# Swapping side chains on a minibinder for Arp2/3 complex subunit 5

The binder covers a largely helical surface of actin-related protein 2/3 complex subunit 5 from Saccharomycetales, where a hydrophobic patch is bordered by polar and acidic side chains. No assay is involved here: every structure and every effect on binding comes from a model.

Target sequence: MSQIDFRRIDVDQYDPDSFISKEDLTPPCKPVSAAEQQQVATEIRGAISRGEAKAALPIALDFAPYGGDDKVKDAHLKSVIEVLSATKSAEIPSVVKALNKEQQDVLIKYLYKAMGSPQGQSQGVGAILLAWYEKTVDITGQGAVVRYMSDRRTV

Starting binder, 68 residues: SKRGINRLEFLFMYYEGQGDYENALKTAEERIKLVDKEYPDPNTEESKLDREMSQRMLERIEEKLANQ

The binder's first helix makes most of the contacts. Its F10 packs against target L111, Y112, M115, L129, L130 and Y133, with L11, M13 and Y14 alongside, while its R3 and R7 pair with target D138 and E134, respectively. The third helix rests against the target's N-terminal segment.

Each variant is built on the parent, meaning the best design so far, and compared with it. Swaps always name binder residues.

## M53E

M53, in the third helix, packs against target F6 and R7. M53E yields a binder predicted to grip the target more firmly than the parent. The glutamate makes no lasting contact, so the contacts do not explain the gain, though an acid may suit the neighborhood of target R7. This variant becomes the parent.

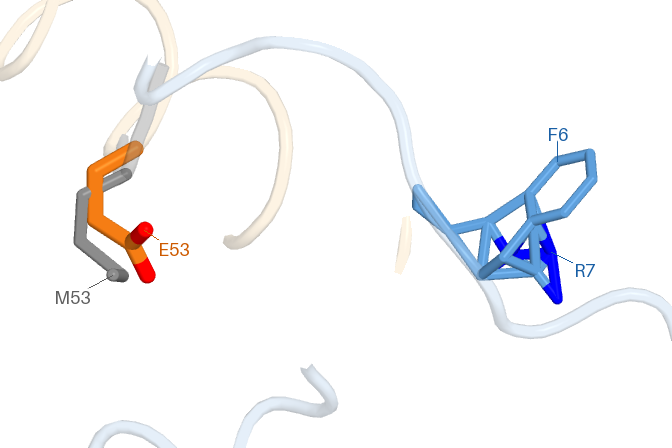
M53E beside target F6 and R7, with the old side chain in gray, the new one in orange and target residues in blue. In every panel, a dashed line is a polar contact in that particular model; the discussion ignores those that don't recur across predictions.

## N6Y and G17E

In the first helix, N6 hydrogen-bonds to target Q142 and packs on V145, while G17 grazes target Q121. With N6Y and G17E, the binder is predicted to grip far worse.

Both new residues add contacts: the tyrosine lies across target Q142, V145, V146 and M149, and the glutamate bonds to target Q121. However, position 6 loses its hydrogen bond, binder R3 loses its salt bridges, and binder Q18 loses a bond to target Q121. The added bulk may displace polar pairings worth more than the new packing.

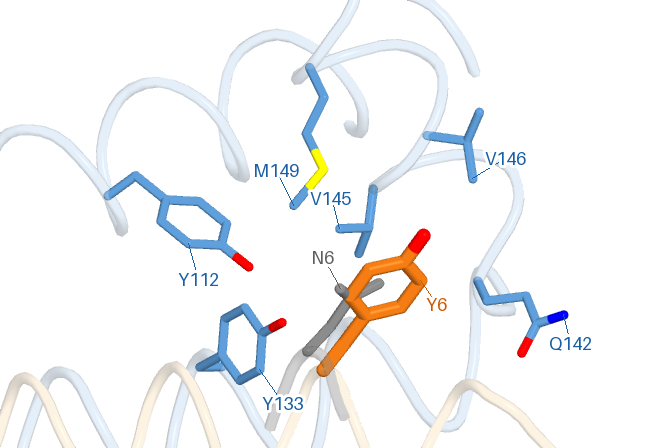
N6Y with target Y112, Y133, Q142, V145, V146 and M149.

## N6H and L25K

N6 again starts against target Q142 and V145; L25, in the second helix, has no steady target contact. The predicted result of N6H with L25K is an improvement on the parent.

Histidine keeps both of asparagine's contacts, and its backbone gains a hydrogen bond to target Y133. A compact polar ring plausibly suits this border of the hydrophobic patch. K25 stays clear of the target, but an indirect contribution cannot be excluded. Both swaps are carried forward.

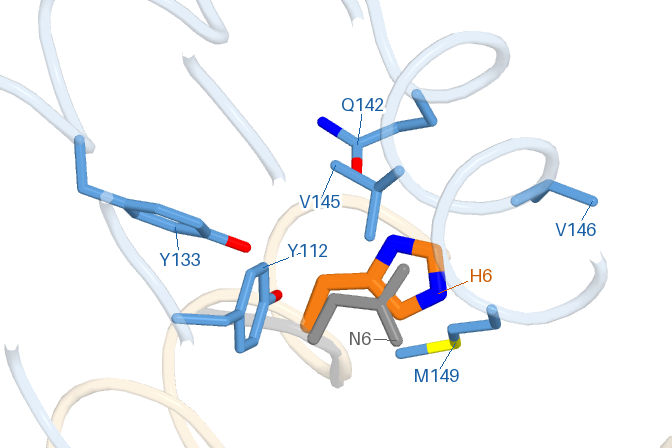
N6H with target Y112, Y133, Q142, V145, V146 and M149.

## H6I and L11I

H6 touches target Y133, Q142 and V145, and L11 packs on target L130. H6I with L11I yields a binder expected to hold the target far less firmly, and the model cannot place it with confidence. Isoleucine has no side-chain hydrogen-bonding group, and its branch near the backbone could crowd either site. The parent stays.

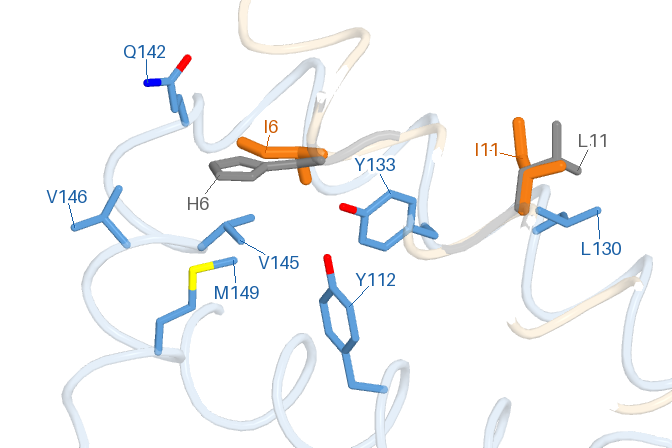
H6I and L11I with target residues including L130, Y133, Q142 and V145.

## E9H and R56K

E9, in the first helix, only brushes target M149, and R56, in the third, makes no stable contact in this parent. With E9H and R56K, the predicted grip is about the same. H9 lightly touches target Y112 and M149, and K56 remains unengaged, consistent with two peripheral changes. Neither is kept.

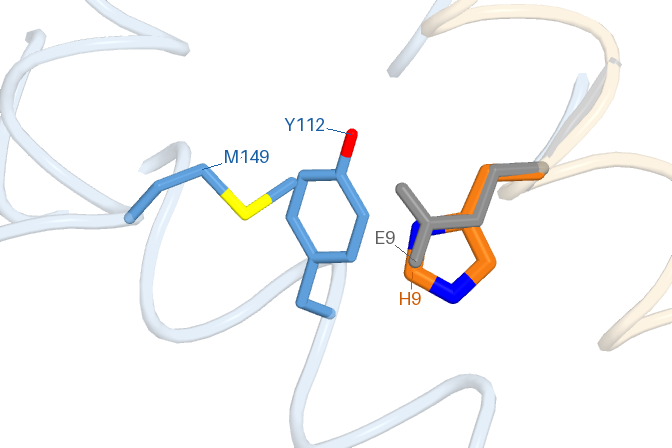
E9H with target Y112 and M149.

## H6R and N43D

H6 bonds to target Y133 and Q142, whereas N43 sits in a loop without steady target contact. The modelled outcome of H6R with N43D is a large step back.

Arginine retains only the packing on target V145, and binder Q18 loses a bond to target Q121. The long side chain may be unable to reproduce histidine's bonding geometry, although D43 could also affect the fold.

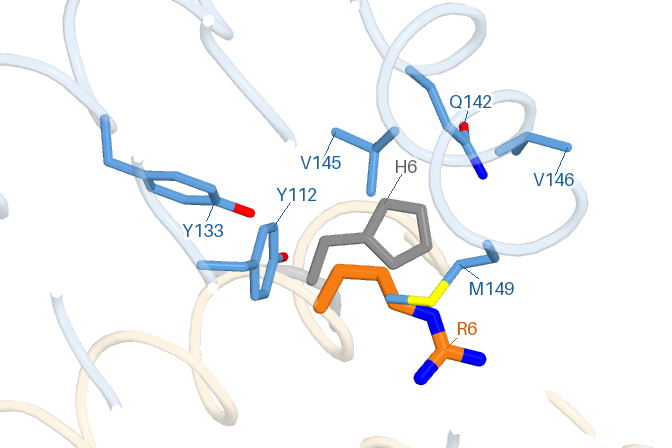
H6R with target Y112, Y133, Q142, V145, V146 and M149.

## M13S and G17P

M13 packs on target Y112 and M115, and G17 lies just against target Q121. M13S with G17P yields a binder predicted to grip far less firmly, with no dependable bound structure. Serine removes hydrophobic surface, and proline lacks the backbone NH that normally bonds within a helix. Either could unsettle the main binding helix.

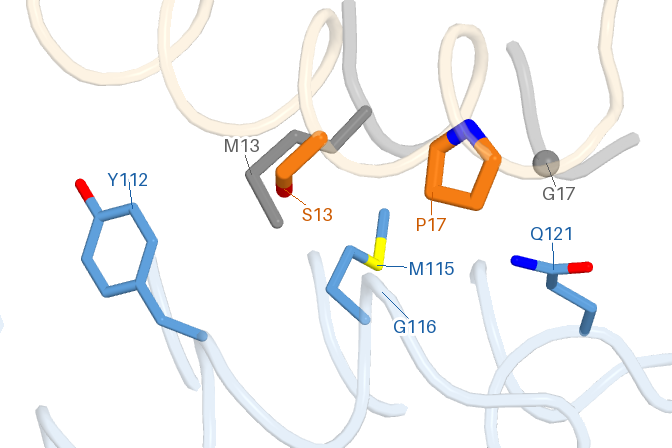
M13S and G17P with target Y112, M115, G116 and Q121.

## H6W

H6 combines two hydrogen bonds with packing on target V145. With H6W alone, the binder is expected to grip worse.

Tryptophan packs on target Q142, V145 and V146 but makes neither bond, and binder R3 loses its salt bridge to target E134. This single swap suggests that a larger ring does not repay the loss of histidine's polar contacts.

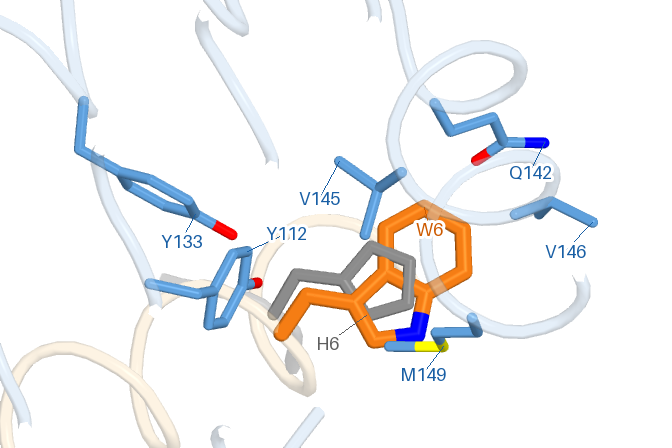
H6W with target Y112, Y133, Q142, V145, V146 and M149.

## E9Q

E9 has only its glancing contact with target M149. In the model, E9Q falls far behind the parent.

Glutamine makes the same light contact, while binder Q18 loses its bond to the backbone of target Q121. These changes hardly explain so large a drop. Loss of charge alone is an unconvincing reason, since the variant carrying H9 holds level.

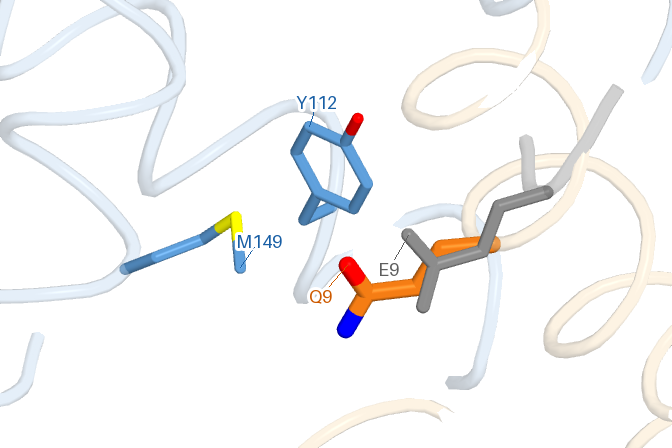
E9Q with target Y112 and M149.

## H6Y and Y14A

H6 sits against target Y133, Q142 and V145, and Y14 covers target M115, G126 and L130. H6Y with Y14A yields a far weaker predicted grip and no reliable placement. Alanine probably leaves part of the hydrophobic patch uncovered, but tyrosine at position 6 has already appeared in an unfavorable pair, so the cost cannot be assigned to one swap.

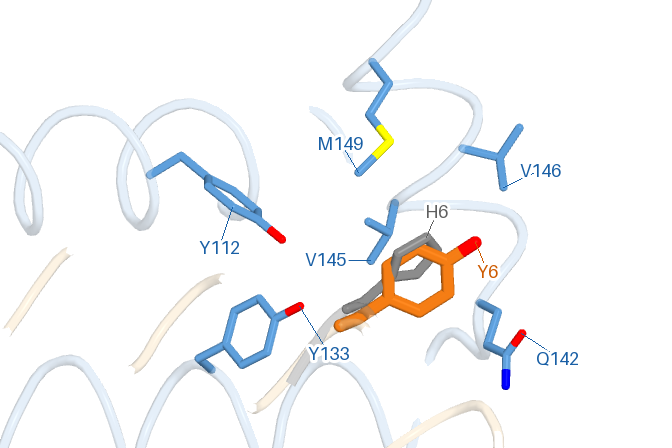
H6Y with target Y112, Y133, Q142, V145, V146 and M149.

## Q18N

Q18, at the end of the first helix, makes three hydrogen bonds with target Q121, involving the backbone and side chain of each. With Q18N, the binder is predicted to grip far worse.

Asparagine scarcely reaches target Q121, and new contacts from binder R3 and R7 to target E134 do not compensate. The amide is the same but its linker is one carbon shorter, so reach appears to be what matters.

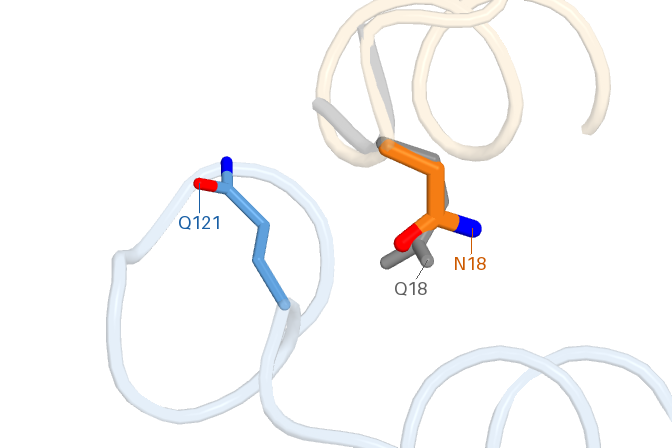
Q18N beside target Q121, with the old binder superimposed on the new pose.

## R3S and Y14L

R3 forms salt bridges with target E134 and D138 and packs on Q142; Y14 lies on target M115, G126 and L130. The computed result of R3S with Y14L is a severe regression, leaving the binding position uncertain. Serine cannot form salt bridges, and leucine lacks tyrosine's broad, flat face, so the helix may lose support at two places.

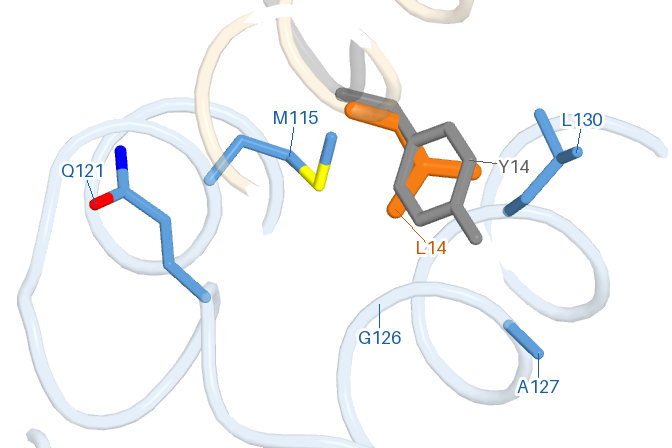
Y14L with target M115, Q121, G126, A127 and L130.

## K2S and G17L

K2, at the start of the first helix, skims target Q142, and G17 skims target Q121. K2S with G17L yields a binder predicted to hold less firmly.

S2 makes no steady contact, L17 packs on target G120 and Q121, and the binder shifts. Its R7 picks up target D138, but its R3 loses both salt bridges and H6 its bond to target Q142. Making room for leucine may push the helix out of position.

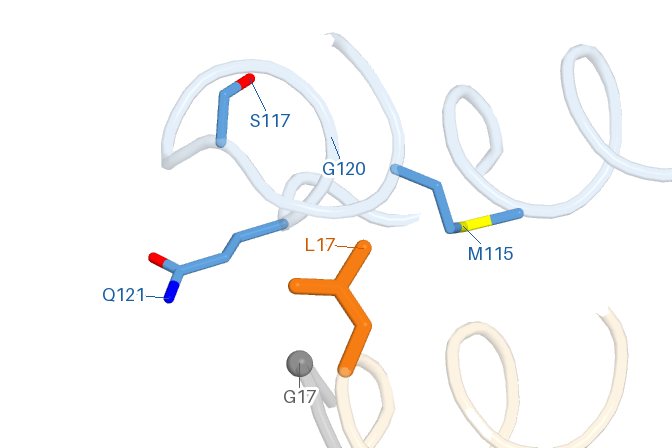
G17L with target M115, S117, G120 and Q121.

## R7K and E9F

In this parent, binder R7 only grazes target Y133 and E134, and E9 grazes target M149. With R7K and E9F, the modelled grip is much worse.

K7 forms a salt bridge with target E134, and F9 packs on target F6 and Y112. Both look attractive locally, but the binder moves, perhaps compromising the fit as a whole. The contacts alone do not account for the loss.

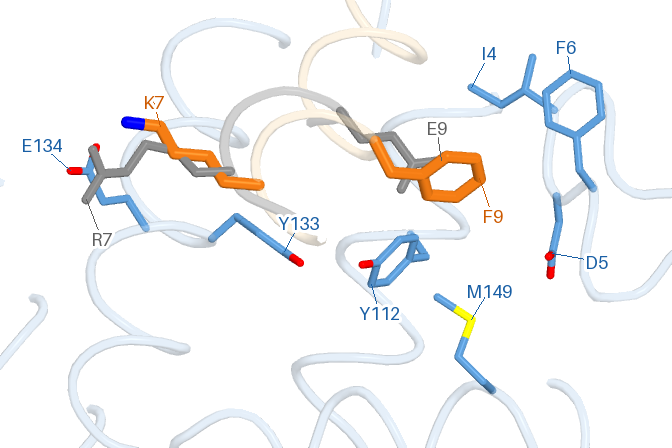
R7K and E9F with target residues including F6, Y112, Y133, E134 and M149.

## H6D and G19Q

H6 engages target Y133, Q142 and V145, while G19, in the loop after the first helix, has no lasting target contact. H6D with G19Q is a predicted regression from the parent.

Aspartate keeps the contacts with target Q142 and V145, but the backbone bond to target Y133 disappears. That may be the cost, or Q19, which stays off the target, may strain a turn suited to glycine.

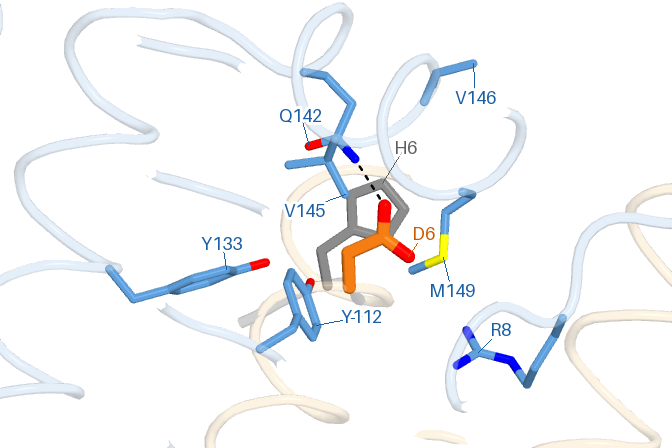
H6D with target residues including R8, Y133, Q142 and V145.

## R7S and R56N

Binder R7 lightly meets target Y133 and E134, and R56 has no steady partner on the target. R7S with R56N yields a binder expected to grip less firmly.

S7 brushes target Y133, V137 and Q142, and N56 remains unengaged. Binder M13 gains a backbone bond to target Q121, but R3 loses target D138 and H6 its bond to target Q142. The lightly engaged arginine at position 7 may help position its neighbors.

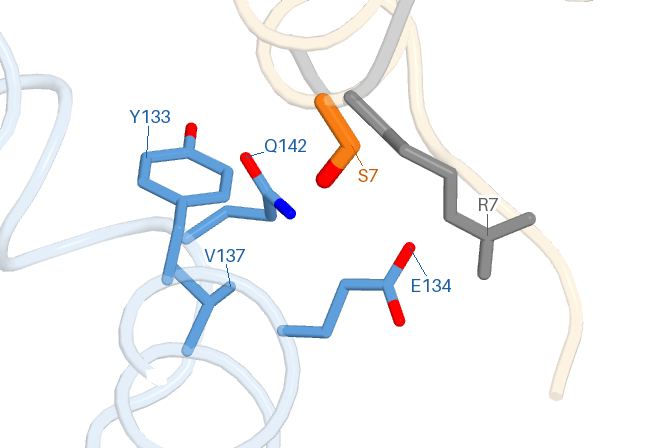
R7S with target Y133, E134, V137 and Q142.

## M13Y

M13 rests on target Y112 and M115. With M13Y, the binder is predicted to grip far worse.

Tyrosine leaves both partners and packs on target F6 instead. Binder R3 loses target E134, and Q18 loses two bonds to target Q121. The rigid ring apparently cannot fit where flexible methionine does, and the disturbance reaches both ends of the helix.

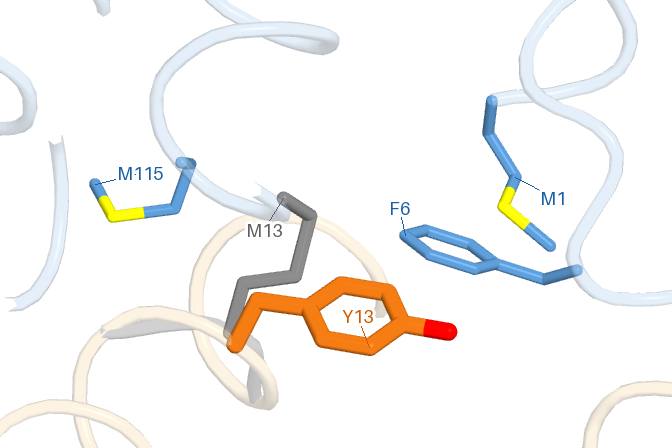
M13Y with target M1, F6 and M115, with the old binder superimposed on the new pose.

## M13K and E53L

M13 packs on target Y112 and M115, while E53 just reaches target R7. The prediction for M13K with E53L is a steep fall from the parent.

K13 keeps only target M115, L53 packs on target F6, and the binder shifts, with R3, H6 and Q18 each losing a polar contact. Lysine probably brings an unwelcome charge to the hydrophobic patch. L53 also undoes the earlier favorable swap to glutamate, so both may contribute.

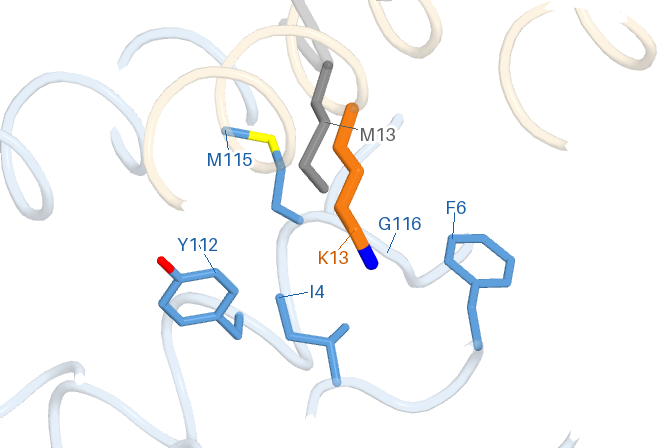
M13K with target I4, F6, Y112, M115 and G116.

## H6R and F10M

H6 bonds to target Y133 and Q142, and F10 sits at the center of the hydrophobic patch. H6R with F10M yields a far weaker predicted grip, and no convincing bound arrangement emerges. Methionine may not fill the space occupied by the aromatic ring, but R6 also belongs to an earlier unfavorable pair, so the effect of F10M alone is unknown.

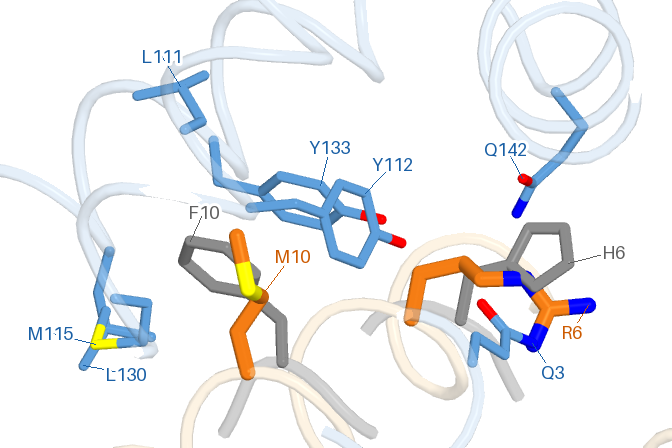
H6R and F10M with target residues including L111, Y112, M115, L130, Y133 and Q142.

## The resulting design

The best design carries N6H, L25K and M53E. It is predicted to bind far better than the starting binder, and its interface is modelled with confidence.

Final binder: SKRGIHRLEFLFMYYEGQGDYENAKKTAEERIKLVDKEYPDPNTEESKLDREESQRMLERIEEKLANQ

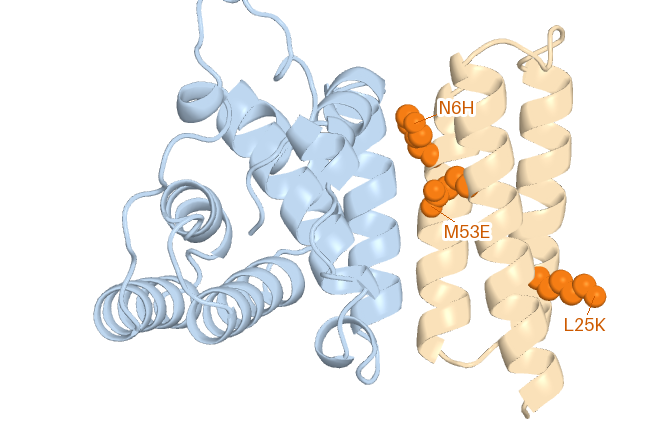
The final complex, with the target in pale blue, the binder in pale orange and the side chains that differ from the start as orange spheres.

## What this target wants from a binder

The predictions favor a helix with a hydrophobic middle and polar anchors at both ends. In the middle, binder F10 fills the patch around target Y112, M115 and L130, flanked by leucine at 11, flexible methionine at 13 and an aromatic ring at 14. Of these, only position 13 is tested by a single swap.

At one end, they favor arginine at 3 to pair with target E134 and D138, and a compact polar histidine at 6 against target Y133, Q142 and V145. At the other, position 18 needs glutamine's reach to target Q121, with glycine beside it at 17. On the third helix, glutamate is preferred to methionine at 53.

The predictions argue against bulky residues at 6 and 17, a ring or a charge at 13, and shorter side chains at 14 and 18. Even the lightly engaged positions 7 and 9 call for care. Above all, they disfavor extra packing that comes at the expense of the polar anchors.